The site on SsrA-binding protein from Pseudomonadota posed a mixed chemical problem. Aromatic and aliphatic side chains lay among charged residues and polar strand backbone, so a partner had to cover greasy surface without stranding polar groups. The binder was a 93-residue miniprotein. All structures and outcomes here were predicted, with no affinity measurements behind them.

Target: MAIANNKKAFHDFFIEDRIEAGLVLEGWEVKAIRAARVQLKESYIYWKKDAFYLVGCHITALPTASTHIKPDAVRPRKLLLNQSEINKLIGKTERAGYTIVPLDLHFSRGKIKMEIGLAKGKKQHDKRQSMKEADWKREKQRLIKHTR

Starting binder: MNKEELKELLEEFKEALKEAEEAEKKGEEGLTKAELIRLAQRYTIRVGRALGVEDKDDFFDEIFKVMYEALRKGNLKEALKKVVEILERALKQ

Predicted structure:
């Protein structure tokens, strides 16, 4: 069952594939998300160093949070993905013009997970015809190289 | 360290800026947040992987901050101008 949905993502993008990712969360964040004090709109996924991160996702600490906790509502949160998933995401964004977008937060076996999408913007889809031709040319060159 | 990849990224930002400027002249809606998200994400992947960016790469952080603020505040065209300027300066180095 979804805890939060990124409705704007489905309005702005065609979602062509979906991958479930874990998140590195602090205890206060887990409690806040369980209380639905989270907003996915205006959140983004970026790469830094060796991982994808969820950026700009606003999580509001519960009023009962310890005074020793100094919560940062919008801190970047590391996404937990296996290497195969990372490689797929990188390849699709670099070669095929996809964007990685947060789609939802949900529970899976008692853990908070995020569904992320491989997506193309709806305006970008019309322009994608020209880039699709460029991608085809690169793929054809790779095939010729290998048959050599 | 791959300047060719930075040049390709720069051209993507320049094209987006040109489209935003042309749309503005026509009174149409210009660059969307979805388009900026795509460009920013591609930037972070290419710079973070291909150039061997160190933990304290001020160049990477500067562009990231510009794009992140634009996504929050909606100054998308101005942010693109700044990113293009930063990338052009980096390519002169």

## Round 1: positions 41 and 45

Mutating the binder from Q to I at position 41 and I to Y at position 45 ranked lower than the start. Binder Q41 had hydrogen-bonded to the backbone of target I45 and I100, which an isoleucine side chain cannot do. Binder I45 had nestled among target W47, F52 and I90, where tyrosine may have been too large. The variant could not be placed reliably, leaving both explanations tentative.

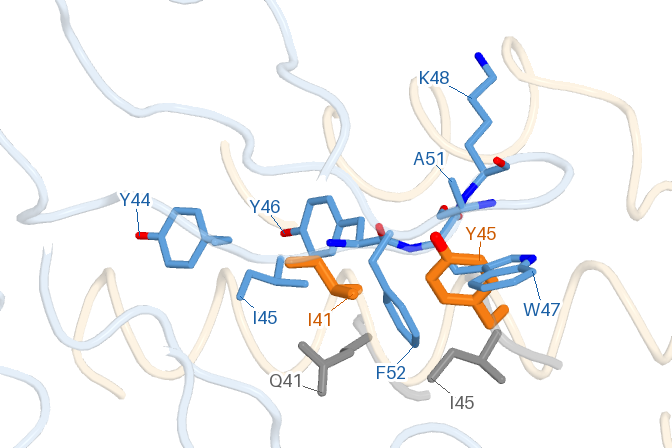
Q to I at position 41 and I to Y at position 45, overlaid on the earlier pose near target Y44, W47 and F52, with old side chains gray, new ones orange and target residues blue. Dashes in these pictures mark polar contacts in a single prediction; the text goes by what most predictions agree on, which may be fewer bonds.

## Round 2: positions 37 and 41

I to K at position 37 with Q to N at position 41 ranked far lower. No dependable pose emerged. Lysine put a charge where binder I37 had rested against target Y44, and the shorter asparagine may not have reached the target backbone.

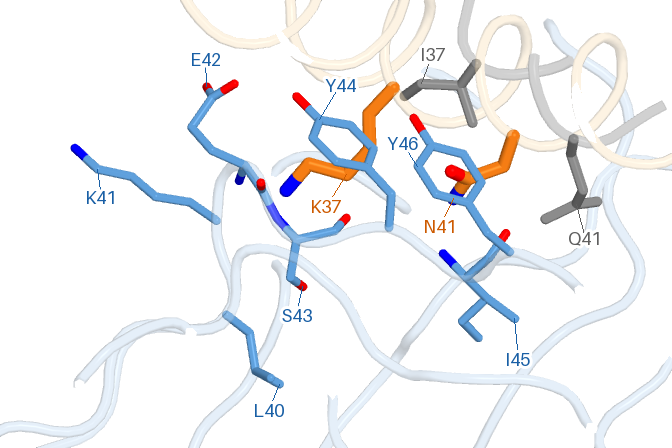
I to K at position 37 and Q to N at position 41, overlaid on the earlier pose near target Y44 and I45.

## Round 3: positions 29 and 48

E to I at position 29 and G to Y at position 48 were expected to give a much weaker binder. The original residues had only grazed target K123 and W47, respectively. There may have been no room for a ring beside that tryptophan, though the variant's placement was uncertain.

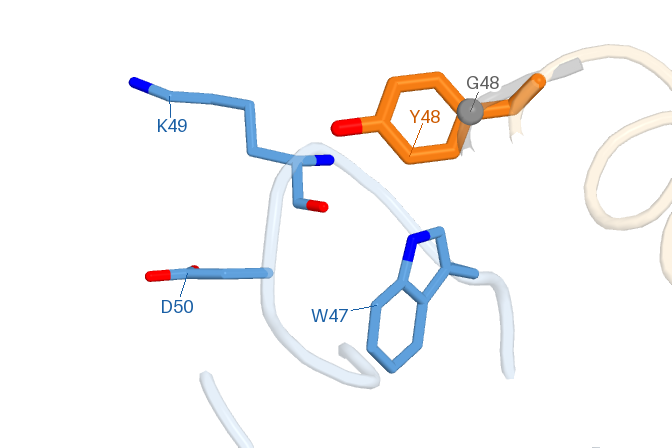
G to Y at position 48, overlaid on the earlier pose near target W47, K49 and D50.

## Round 4: positions 42 and 60

With R to K at position 42 and F to E at position 60, the variant ranked higher and became the working design. Position 42 stayed marginal. Binder F60 had leaned on target K48; glutamate kept that contact and hydrogen-bonded to the backbone of target K49. The pose shifted, and binder D58 formed a salt bridge with the same K49. An acid plausibly suited this lysine-rich patch.

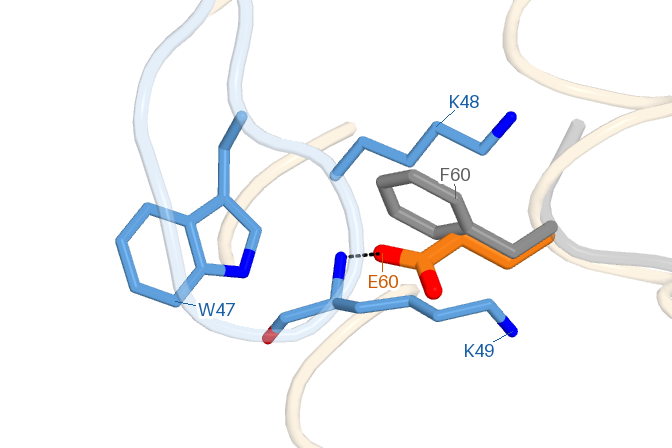
F to E at position 60 near target K48 and K49, with the old binder overlaid on the new pose.

## Round 5: positions 19 and 33

E to D at position 19 and K to R at position 33 left the ranking about level and were not kept. Binder R33 retained the lysine's links to target E42 and Y44 and added a salt bridge to target D12, but approached the positive target K8. Position 19 lost its salt bridge to target R142. Gains and losses may have cancelled.

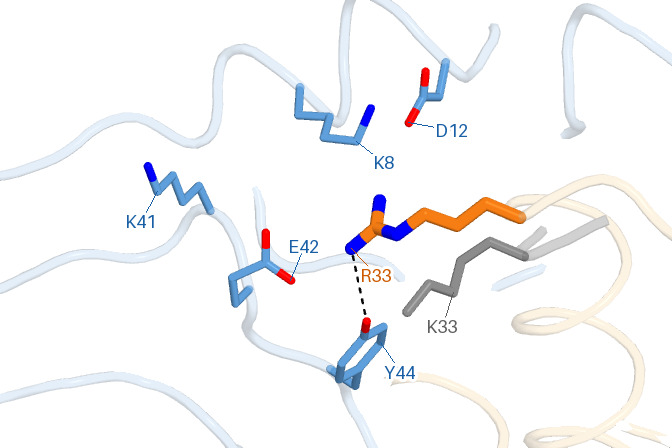
K to R at position 33 among target K8, D12, E42 and Y44.

## Round 6: positions 12 and 67

A weaker binder was predicted for E to S at position 12 plus M to I at position 67. Serine gave up contact with target H146, while position 67 still only brushed target Y46. The binder shifted and made some new contacts, but its R38 came near target R128 and its K33 lost the hydrogen bond to target Y44, both possible costs.

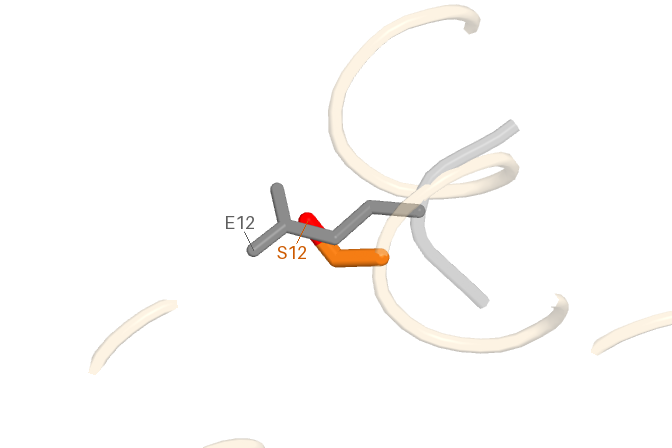
E to S at position 12, with the old binder overlaid on the new pose and no target residue near enough to draw.

## Round 7: positions 16 and 38

A to M at position 16 and R to H at position 38 ranked higher, and both were carried forward. Methionine reached target H146, where alanine had made no lasting contact. Histidine stayed against target G97, as arginine had, and added hydrogen bonds to target T99 and the Y98 backbone. Either mutation could have supplied the gain.

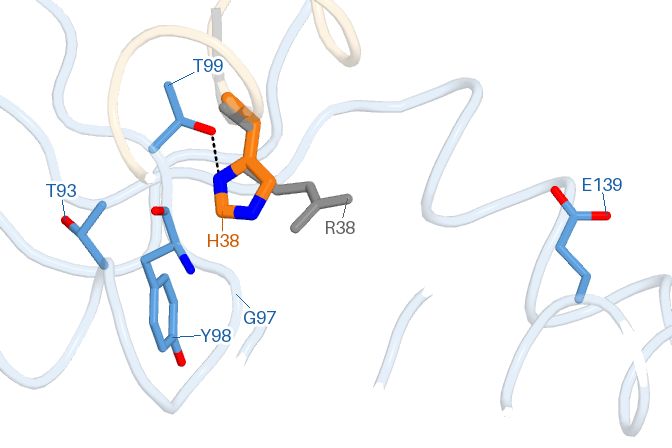
R to H at position 38 beside target G97, Y98 and T99.

## Round 8: positions 60 and 68

The pairing of E to Y at position 60 and Y to M at position 68 ranked lower. Binder Y60 bonded to the backbone of target W47 instead of K49 and offered the nearby lysines no negative charge. Binder M68 kept target Y44 but lost Y46 and V55, suggesting poorer coverage than the ring had given.

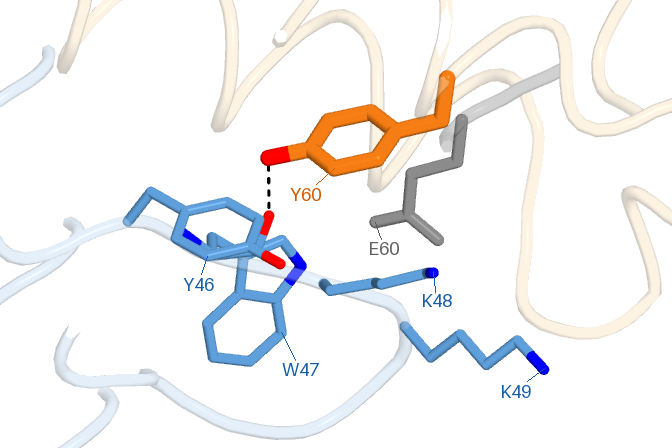
E to Y at position 60 beside target W47, K48 and K49.

## Round 9: position 67

M to F at position 67 ranked about the same, so methionine stayed. It had only skimmed target Y46, whereas F67 hydrogen-bonded to that residue through its own backbone. Binder E60 also gained a salt bridge to target K49. The contacts did not explain the flat result.

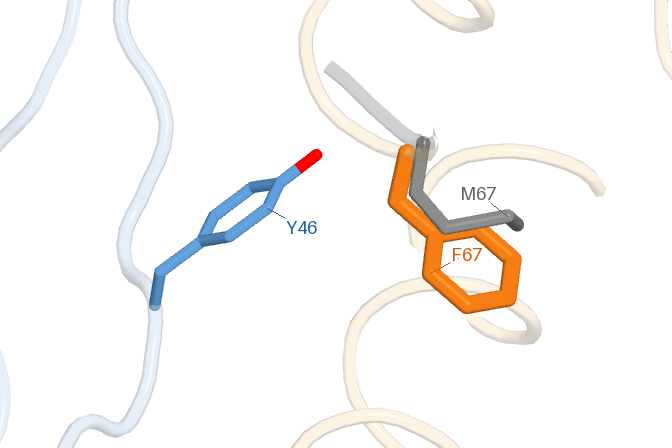
M to F at position 67 beside target Y46.

## Round 10: positions 12 and 35

After E to V at position 12 and E to P at position 35, the design ranked far lower. Both glutamates had been peripheral. Proline met target D126 and Q129 but, lacking an amide hydrogen, may have disturbed the binder's second helix. In the shifted pose, binder I45 lost target T93 and E94.

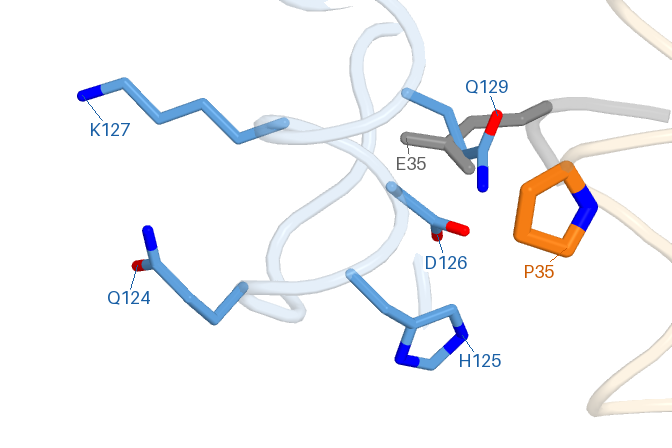
E to P at position 35 near target D126, K127 and Q129.

## Round 11: positions 16 and 49

M to S at position 16 with R to W at position 49 was expected to bind far more weakly. Serine lost the methionine's contact with target H146. Tryptophan still lay against target I90 but could not replace the arginine's salt bridge to target E94. Either loss could have mattered.

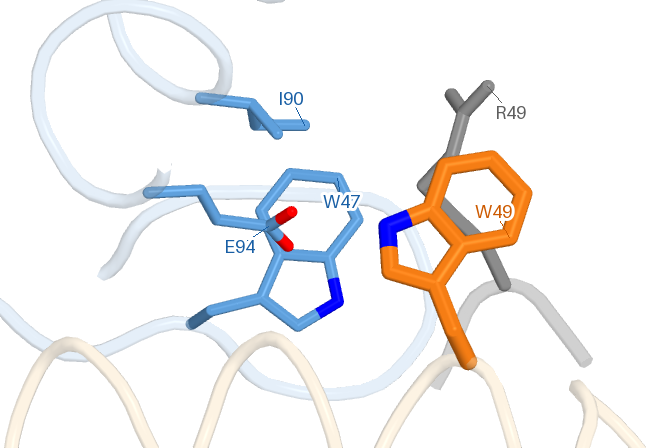
R to W at position 49 near target W47, I90 and E94.

## Round 12: positions 64 and 68

The ranking hardly moved with F to L at position 64 and Y to K at position 68, and neither was adopted. Leucine held target Y46 and traded V55 for K48, while lysine only grazed target Y44 and V55, which tyrosine had covered. Binder K33 also lost its polar links. The contacts left this tolerance unexplained.

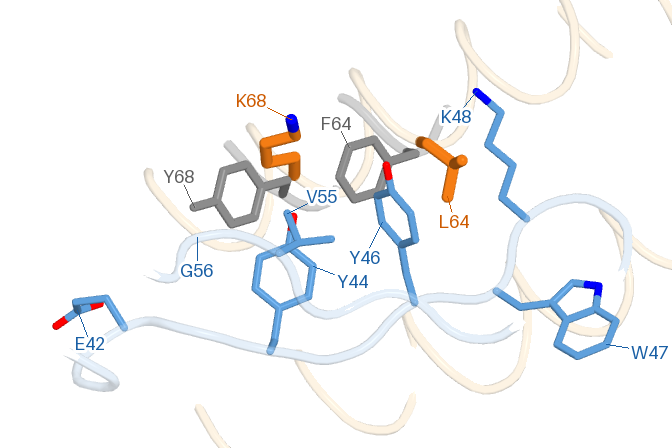
F to L at position 64 and Y to K at position 68 near target Y44, Y46 and V55.

## Round 13: positions 15 and 46

E to H at position 15 and R to Y at position 46 ranked below the working design. Histidine left the edge of target K145 for S130. Tyrosine added target R138 but removed a positive charge beside target E94. As the pose moved, binder I45 lost target E94 and binder R49 lost target I90, perhaps outweighing the new contacts.

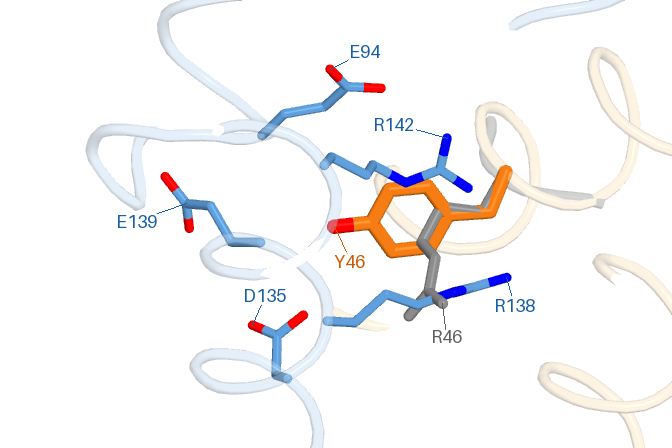
R to Y at position 46 near target E94 and R138, with the old binder overlaid on the new pose.

## Round 14: position 44

T to G at position 44 was expected to make a stronger binder and entered the working design. Threonine had brushed target W47, and glycine lay lightly against target Y46 and W47. Elsewhere, binder D61, F64 and Y68 gained packing against target K48, P76 and G56, respectively. Although glycine usually destabilizes helices, removing the branched side chain may have let its neighbours settle closer.

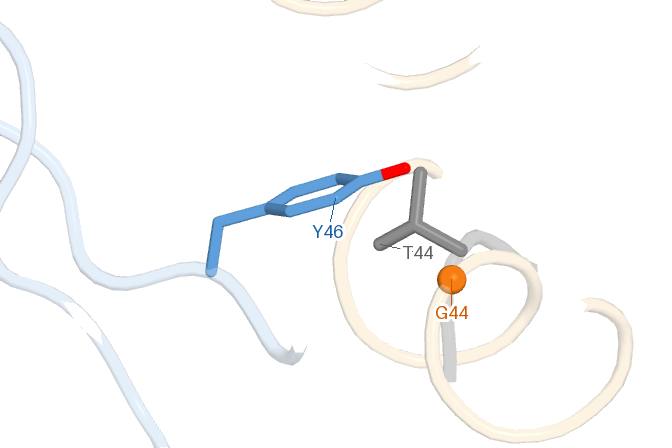
T to G at position 44 beside target Y46.

## Round 15: positions 67 and 72

M to F at position 67, now with R to K at position 72, ranked lower. Binder M67 had by then settled against target Y46, but phenylalanine only skimmed target Y44, and the pose shifted. Neither residue at position 72 made steady contact. The ring may have fitted less well after round 14, though the mutations were not separated here.

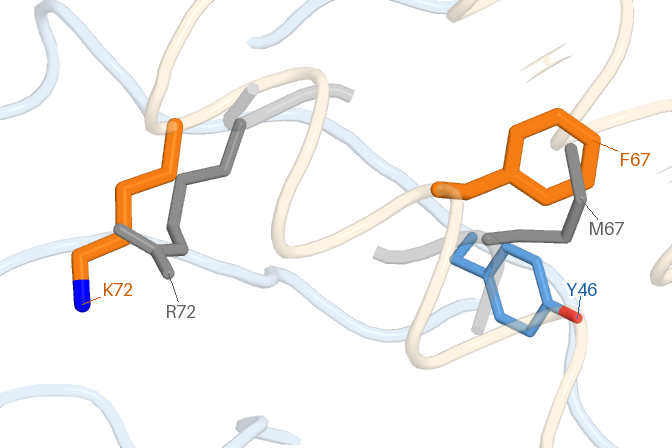
M to F at position 67 and R to K at position 72, with target Y46.

## What the predictions favored

The best design came from round 14 and ranked far above the start. It carried the new residues M16, H38, K42, G44 and E60.

Final binder: MNKEELKELLEEFKEMLKEAEEAEKKGEEGLTKAELIHLAQKYGIRVGRALGVEDKDDFEDEIFKVMYEALRKGNLKEALKKVVEILERALKQ

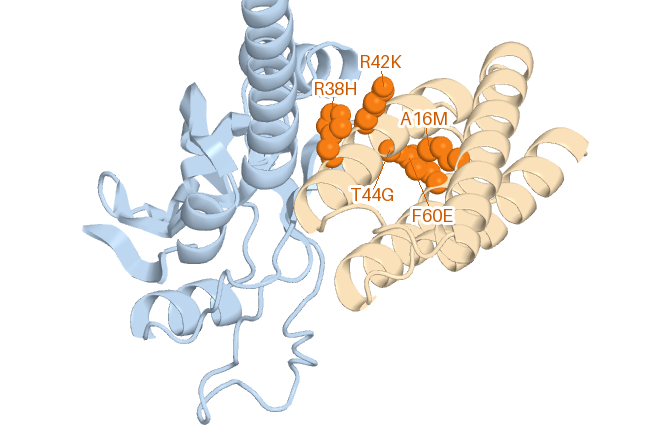
The final complex, with the target pale blue, the binder pale orange and side chains changed from the start as orange spheres.

The predictions favored a hydrophobic centre built on the binder's second and third helices. Binder I45 sat among target W47, F52 and I90, while binder I37, A40, F64, M67, Y68 and L71 covered the surface around target Y44 and Y46. Binder H38, Q41 and E60 supplied polar side chains that bonded to target backbone. Complementary charges lay around them: binder K33 and R49 met target E42 and E94, and binder D58, E60 and D61 faced target K48 and K49.

Glycine at position 44 was the only gain traced to a single mutation, and leucine at 64 with lysine at 68 was tolerated. Every loss came from paired mutations, so the cautions were less specific. The predictions disfavored variants that replaced binder Q41, put large rings at positions 45 or 48, placed proline at 35, or exchanged the charges at 46, 49 or 60 for aromatic side chains.